# Substitutions in a minibinder against a shared fungal RNA polymerase subunit

The target is a fungal subunit common to RNA polymerases I, II and III.

Target sequence: MSDDEAYGYDGAMVEEEPETYYSDDANPEQEVAAEAEVITDGNGKLTEQKERITTPYMTKYERAKILGTRALQLSMNAPPMVEIEGETDAFQIALKELREKKIPFLIRRNLPDGAFEVWSVRELIIE

Starting binder sequence: SVEELERFIETASIILRYLKEEMEEAKEEGDDEFYEELLELYEYYKAKKDRFKKEKKEAEENQ

This is the structural model for those sequences.
Amino acid sequence: MSDDEAYGYDGAMVEEEPETYYSDDANPEQEVAAEAEVITDGNGKLTEQKERITTPYMTKYERAKILGTRALQLSMNAPPMVEIEGETDAFQIALKELREKKIPFLIRRNLPDGAFEVWSVRELIIE
Amino acid sequence: SVEELERFIETASIILRYLKEEMEEAKEEGDDEFYEELLELYEYYKAKKDRFKKEKKEAEENQ
């Protein structure tokens, strides 16, 4: 079987699909699930915090989000930030970028008091 | 183009496989909260892959 084995969501999608002009990304769950957000445009690097207080380690969840986001960007012809030496797909290139600390992303971490921290992917400790 | 959509679909498939492996590990460790976070990401990329497949099919029909 060369297709992906998803969880088999083949029912309950009988309702009419809303069509909107603004985006095909009508996914509201980003707001609810996002304790950490990946920022790809360099915006949001300012924090009003005197010093960051959260862990300097990249969480497993952040790693998964960073790799997925970056791999998809690379498949859309984003320029790689590393030399390609045998990597055959965008995910392998993203892995190499992560290992070499070349991924140009920021992570926004929301704090319980309503403030937030911004961390560069480069400064997070992997593992 | 169809070639670009094929790359997107392939990339999404690889991401889904990676997430599935991480979900299996989280399940073995009993980390249900992390498993649910990964499942949300999985659903997100599954939806993107399905959309790319639909766009590819439409692009092929225009050729």

All structures and binding effects described here come from computational prediction, and none is measured.

## Variant 1: F34W + L41E

Q: With the starting binder as the reference, what do F34W + L41E do in helix 2?

A: The pair is strongly disfavored by the calculation. In the reference, F34 rests against target K60 and Y61, and L41 against target Y61, A64 and K65. The variant has no reliable placement. Putting a charge on a greasy contact may be costly, though the larger tryptophan could also interfere.

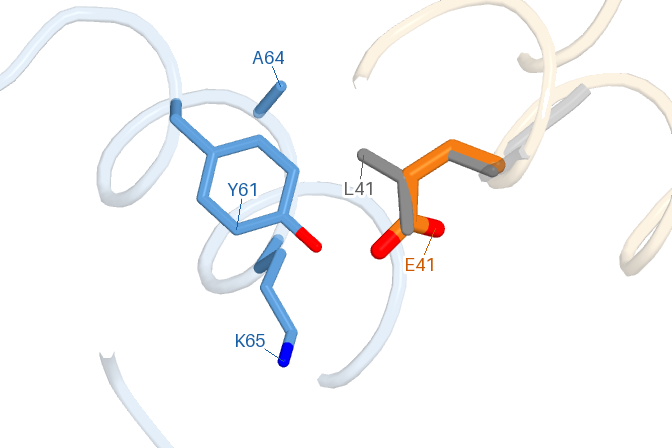
L41E on the reference pose near target Y61, A64 and K65, with the old side chain gray, the new one orange and target residues blue. The close-ups each come from a single predicted structure, whose polar contacts are dashed; the discussion ignores those that don't recur across predictions.

## Variant 2: F8S + Y35M + L41E

Q: How does L41E fare alongside F8S + Y35M?

A: The predicted effect is strongly negative. F8 covers target S75 and M76, whereas serine only hydrogen-bonds to S75. E41 still reaches target K65 but gives up Y61 and A64. Position 35 has no stable contact either way. Lost nonpolar packing is a likely cause.

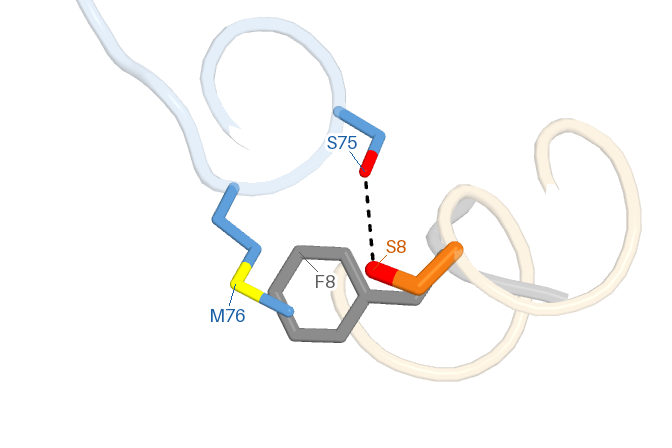
F8S beside target S75 and M76, with the old binder overlaid on the new pose.

## Variant 3: R7E + Y18E + Y45L

Q: What follows from R7E + Y18E in helix 1 and Y45L in helix 2?

A: They are predicted to be very harmful, and the binding mode becomes uncertain. Y18 normally lies against target A64 and F91 and hydrogen-bonds to R63. Y45 covers target G68 and L72 and bonds to the T69 backbone, while R7 only grazes target S75. Removing both rings probably strips away too much contact surface.

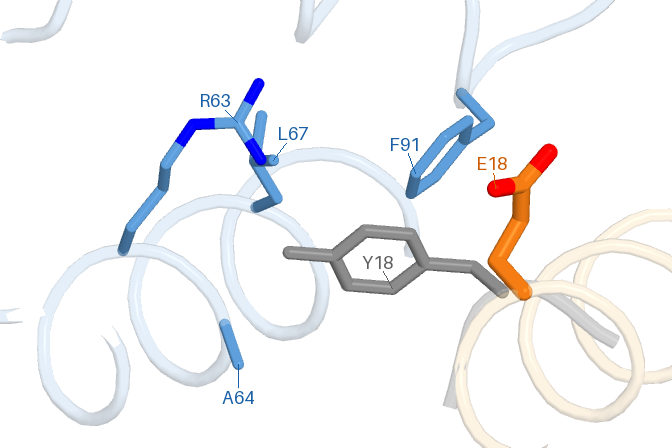
Y18E on the reference pose near target R63, A64, L67 and F91.

## Variant 4: I15N + K53H

Q: How do I15N + K53H, one in each helix, compare with the reference?

A: The calculation strongly disfavors them and finds no convincing pose. I15 sits on target G68 and A71, small residues that offer a polar amide little in return for shedding its water. Since K53 has no lasting target contact, I15N is the likelier cause.

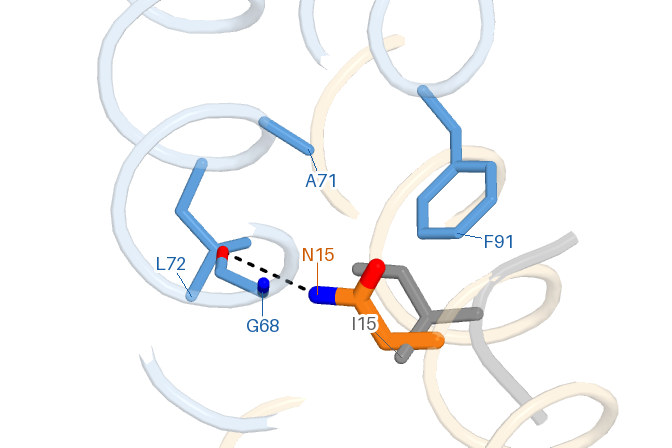
I15N with target G68, A71, L72 and F91.

## Variant 5: E4Y + R7Y

Q: What happens with E4Y + R7Y near the start of helix 1?

A: The predicted effect is negative. Both original residues only brush the target. Y4 remains marginal, while Y7 leans on target S75 and hydrogen-bonds to the T88 backbone. The binder moves, however, and its I14 leaves target D89, so gains at the edge may come at the expense of the existing fit.

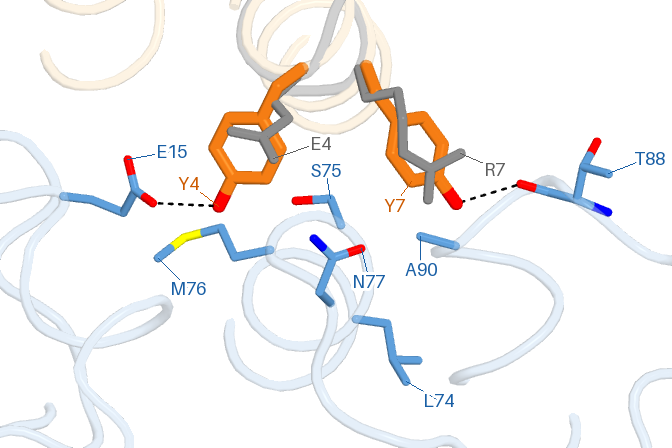
R7Y and E4Y near target S75, M76, N77 and T88, with the old binder overlaid on the new pose.

## Variant 6: F8D + R51K + E55R

Q: What is the effect of F8D in helix 1 with R51K + E55R in helix 2?

A: The set is predicted to be harmless, with no clear gain. D8 hydrogen-bonds to target S75 and retains contact with M76. K51 stays clear of the target, and R55 skims target T20 and Y21. As the binder shifts, I14 loses target D89, but I15 gains target F91 and F52 gains target M76, perhaps compensating for the missing ring.

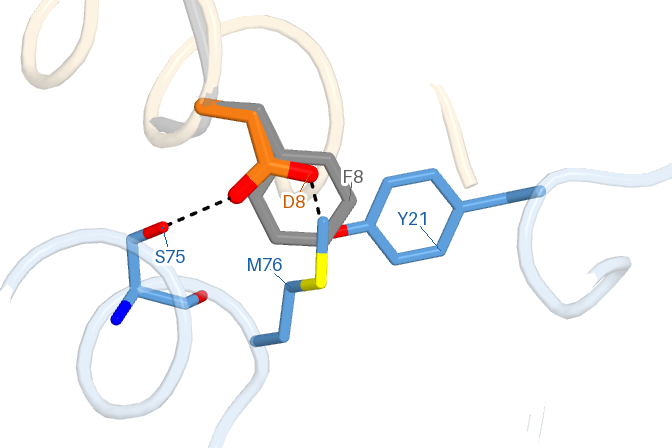
F8D near target Y21, S75 and M76, with the old binder overlaid on the new pose.

## Variant 7: L41F + E43D + K48Q

Q: How does helix 2 respond to L41F + E43D + K48Q?

A: This combination is heavily disfavored by the calculation. In an altered pose, F41 keeps target A64 and K65 but loses Y61, and Q48 lacks the lysine's contact with target L72. Position 43 stays unengaged. A rigid ring may fit less well than leucine, and glutamine offers a shorter nonpolar stem than lysine.

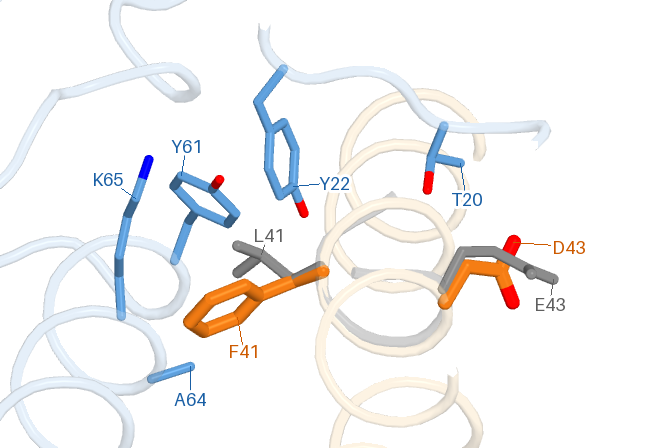
L41F and E43D near target Y61, A64 and K65, with the old binder overlaid on the new pose.

## Variant 8: L38K + E40I

Q: What comes of L38K + E40I in the middle of helix 2?

A: The predicted effect is strongly negative, with no dependable pose. L38 hardly reaches target A64 and E40 has no stable contact, so the contacts do not explain this. Swapping polar and nonpolar character might disturb the binder's own helix packing.

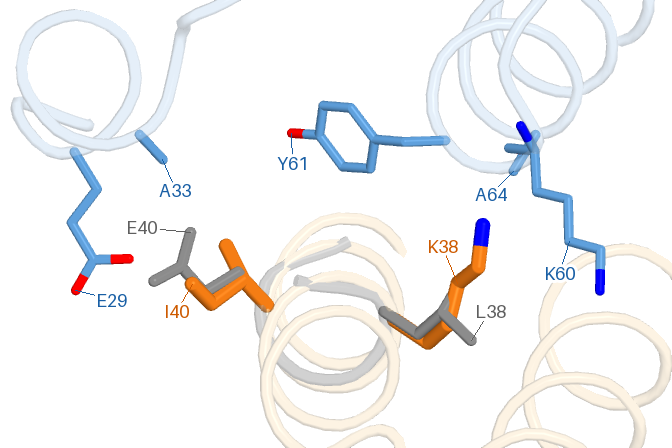
E40I and L38K on the reference pose near target K60, Y61 and A64.

## Variant 9: K20G + M23I

Q: What do K20G + M23I do late in helix 1?

A: Their predicted effect is neutral. Neither position holds onto the target before or after, which probably explains the tolerance. With a change in pose, binder E29 forms a salt bridge to target K60, while binder L41 slips off target Y61.

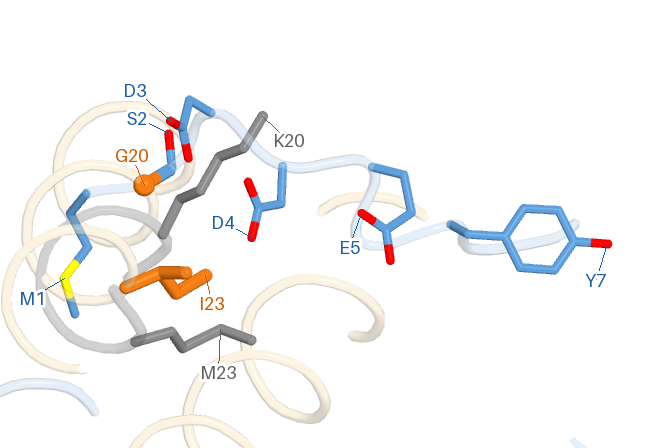
K20G and M23I with target residues M1 to E5 and Y7.

## Variant 10: T11H + E37D

Q: How does the binder fare with T11H + E37D?

A: These substitutions are predicted to be very harmful and leave its placement unresolved. T11 nestles among target A71, L72 and S75, where a histidine ring may lack room. E37 lies against target Y61, which the shorter aspartate might not reach. Either could be responsible.

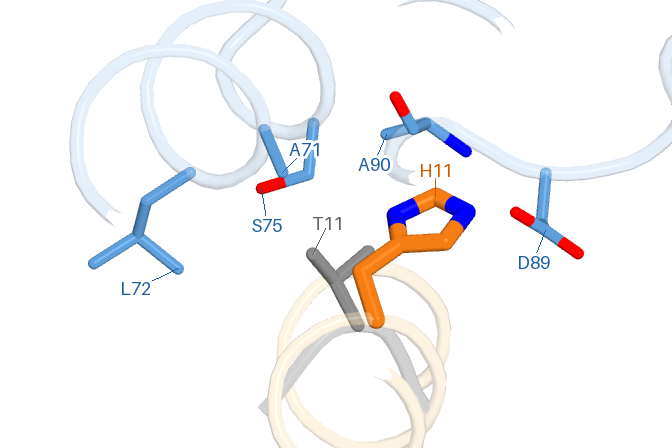
T11H on the reference pose near target A71, L72, S75, D89 and A90.

## Variant 11: F8M + T11S

Q: What results from F8M + T11S, a turn apart in helix 1?

A: The calculation disfavors them by a wide margin. The pose changes, and M8 holds target M76 but loses S75. S11 hydrogen-bonds to target S75 but lacks threonine's packing against A71 and L72. This suggests that threonine's methyl group matters, though its loss is not tested alone.

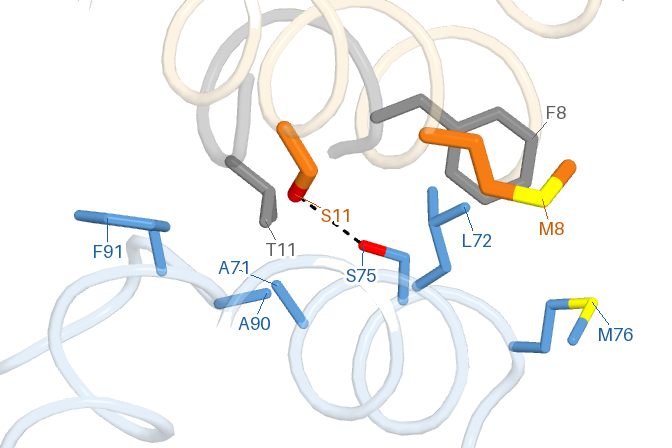
T11S and F8M with target A71, L72, S75 and M76.

## Variant 12: L16T + L19W + F52L

Q: What is the outcome of replacing three nonpolar residues through L16T + L19W + F52L?

A: The predicted effect is negative. Where L19 only grazes target A64, W19 covers A64 and G68 and hydrogen-bonds to the A64 backbone. T16 makes no stable contact, and L52 loses a faint one with target L72. The binder repositions, gaining a salt bridge from D31 to target K60, but F8 trades target S75 for L72, and Y45 loses target G68 and T69. These losses may outweigh the gains.

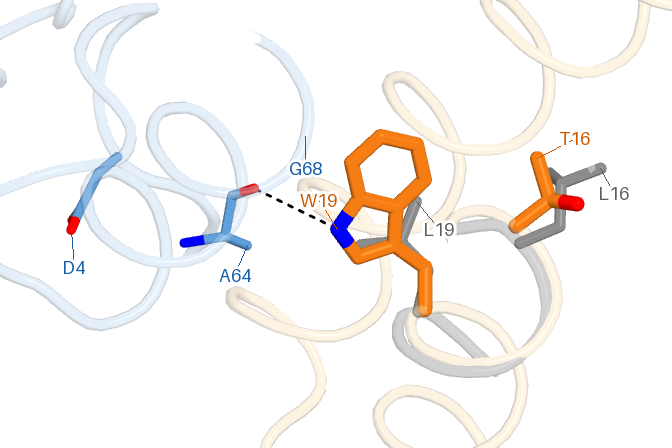
L19W and L16T with target D4, A64 and G68.

## Variant 13: F8Y + Y18F + F34Y

Q: What happens when F8Y + Y18F + F34Y redistribute the hydroxyl groups on three rings?

A: The variant is favored by the calculation and becomes the reference. Y8 still covers target S75 and M76, and Y34 still covers target K60 and Y61. F18 keeps target A64 and F91 but cannot hydrogen-bond to R63, so that bond appears dispensable. The contacts do not explain the gain, and no single substitution can be credited.

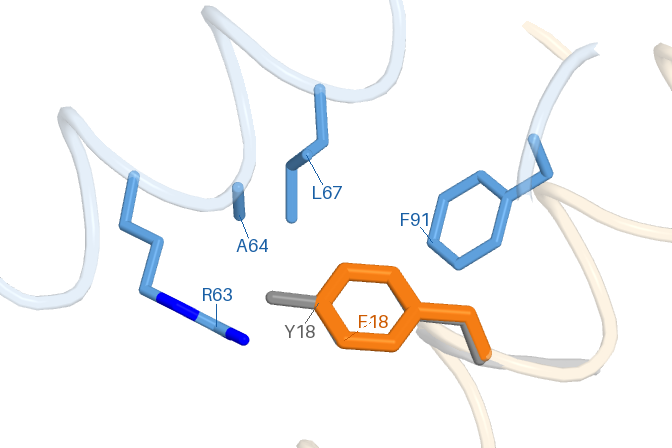
Y18F with target R63, A64, L67 and F91.

## Variant 14: L19F + L41S + F52Y

Q: How do L19F + L41S + F52Y affect this new reference?

A: They are predicted to be severely harmful, and no trustworthy pose emerges. In the reference, L19 is marginal at target A64 and F52 touches target M76. Serine is probably too small and polar to replace L41 across target Y61, A64 and K65, although the other substitutions may contribute.

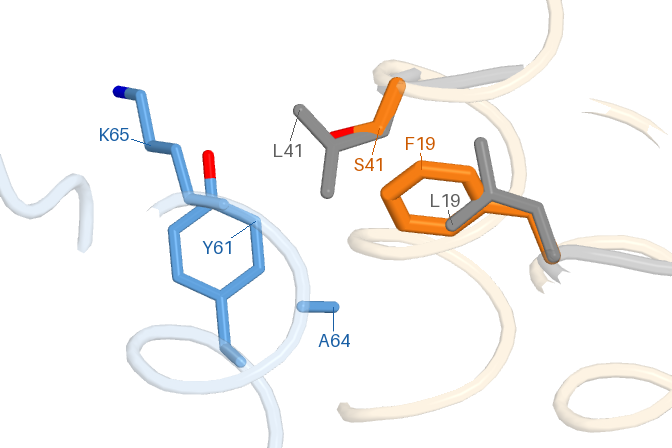
L41S and L19F on the reference pose near target Y61, A64 and K65.

## Variant 15: I15Y + E37I + K48Q

Q: What does I15Y in helix 1 do together with E37I + K48Q in helix 2?

A: The predicted effect is strongly negative. Y15 reaches target A64, G68 and F91 and bonds to the A64 backbone, but abandons A71. I37 stays on target Y61, while Q48 again loses target L72. Binder E4 and R7 gain hydrogen bonds to target N77, yet Y8, I14 and Y45 lose target S75, D89 and G68, respectively. The bulky ring may push the binder out of its seat.

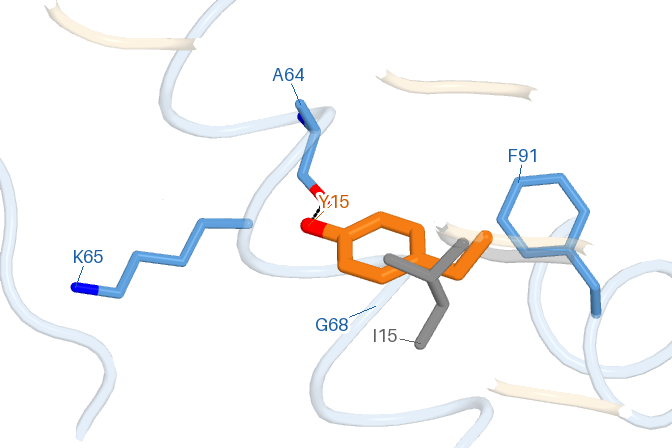
I15Y near target A64, K65, G68 and F91, with the old binder overlaid on the new pose.

## Variant 16: L19Y + E37Q

Q: How do L19Y + E37Q compare with the reference?

A: The pair is predicted to be helpful and is carried forward as the reference. Y19 turns a glancing contact with target A64 into packing plus a backbone hydrogen bond. Q37 keeps target Y61 without the charge, and the adjusted pose brings binder F52 onto target L72. Tryptophan makes a similar bond in variant 12, so the gain may depend on adding it without dislodging Y45. E37Q may also contribute.

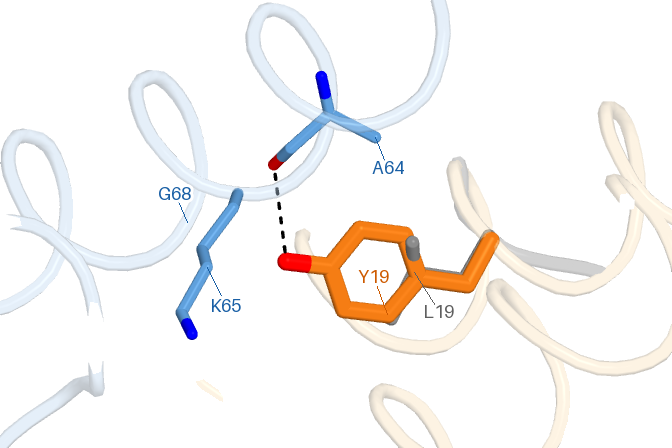
L19Y near target A64, K65 and G68, with the old binder overlaid on the new pose.

## Variant 17: R7F + I14M + Q37M

Q: What follows when R7F + I14M + Q37M introduce a ring and two methionines?

A: The calculation disfavors the set. In the current reference, R7 hydrogen-bonds to the backbone of target S75, whereas F7 can only lean against it. M14 retains target D89 and F91, and M37 retains target Y61, but binder Y34 loses Y61 as the pose changes. Either loss could account for the result.

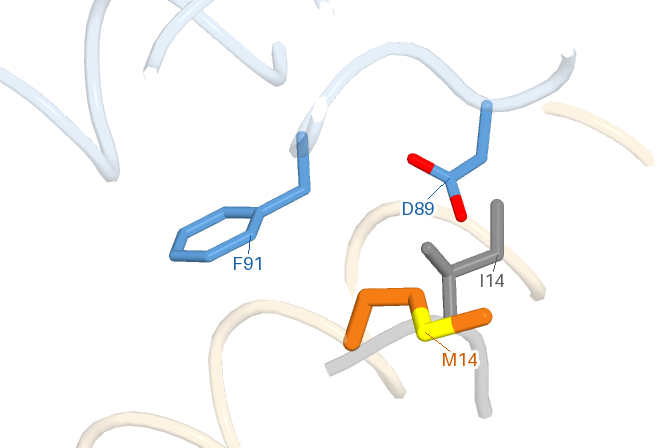
I14M with target D89 and F91.

## Variant 18: Y44L + R51K + F52I

Q: What do Y44L + R51K + F52I do in the later part of helix 2?

A: They are predicted to be harmless, leaving the reference in place. Position 44 has no stable contact, K51 loses a faint one with target A12, and I52 gives up target L72 and M76. The binder resettles with Y8 and I15 on target L72 and R7 bonded to target N77, which may compensate, although Y8 leaves target S75.

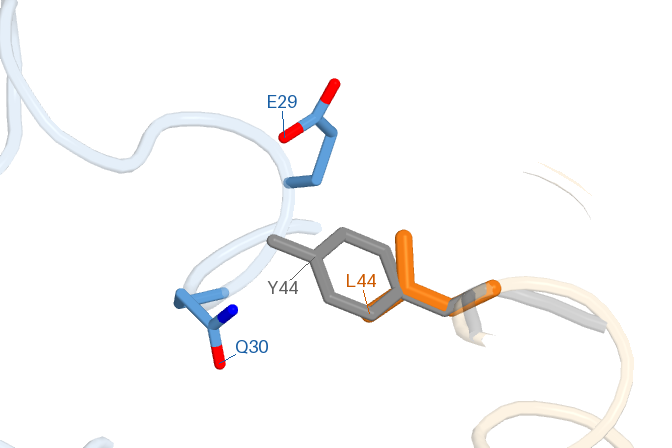
Y44L near target E29 and Q30, with the old binder overlaid on the new pose.

## Variant 19: Y19S + E40K + K48R

Q: What is the result of Y19S + E40K + K48R?

A: The predicted effect is strongly negative, and the complex cannot be modelled reliably. Serine removes the ring that reaches target A64, and arginine may not reproduce K48's fit against target L72. E40K reverses a charge at a position without stable contact. Their shares cannot be separated.

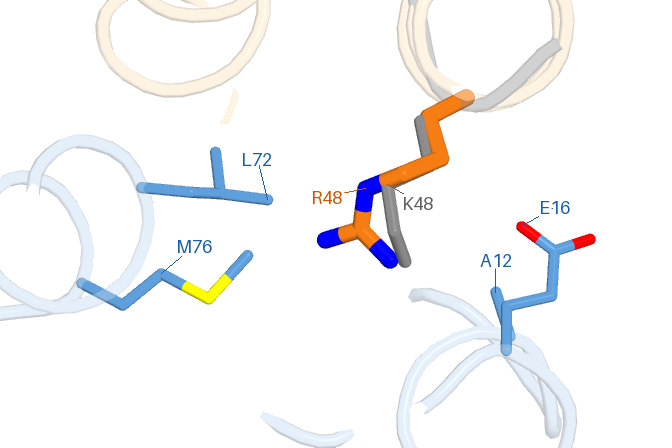
K48R on the reference pose near target A12, E16, L72 and M76.

## The final design

The best design is variant 16, which carries F8Y + Y18F + L19Y + F34Y + E37Q. The calculation strongly favors it over the start and models its interface with confidence.

Final binder sequence: SVEELERYIETASIILRFYKEEMEEAKEEGDDEYYEQLLELYEYYKAKKDRFKKEKKEAEENQ

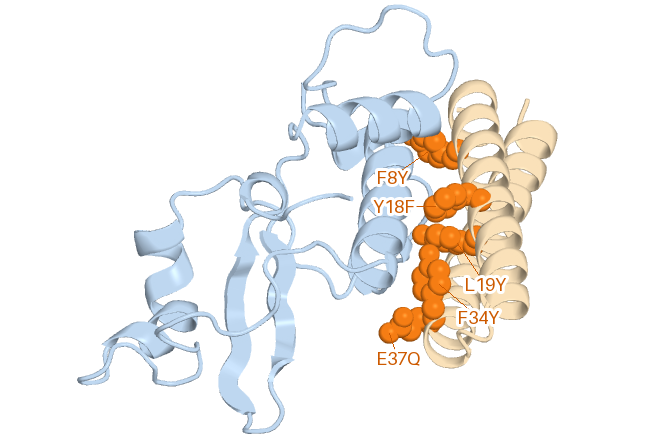
The final complex, with the target pale blue, the binder pale orange and side chains that differ from the start as orange spheres.

## What this target wants from a binder

The predictions favor two binder helices packed closely along the target's helical stretch from K60 to M76. Because substitutions come in groups, preferences at single positions remain inferences.

At the center, they favor compact side chains with nonpolar surface: T11 against target A71, L72 and S75, I15 over target G68 and A71, and L41 across target Y61, A64 and K65. Every variant that changes one of these is strongly disfavored.

Around them, aromatic rings suit the modelled interface. F18 covers target A64, L67 and F91, with I14 alongside on target D89 and F91. Y34 covers target K60 and Y61, while Y19 and Y45 combine packing with hydrogen bonds to the target backbone, at A64 and at G68 and T69, respectively.

At the rim, the predictions favor keeping R7 bonded to the target S75 backbone, Q37 on target Y61 and K48 on target L72, with D31 pairing with target K60. Y8 and F52 cover target M76, but each position tolerates the loss of its ring in some combinations.

The predictions argue against resizing the central side chains or making them more polar, exchanging packing for an isolated hydrogen bond, and adding bulk that displaces existing contacts.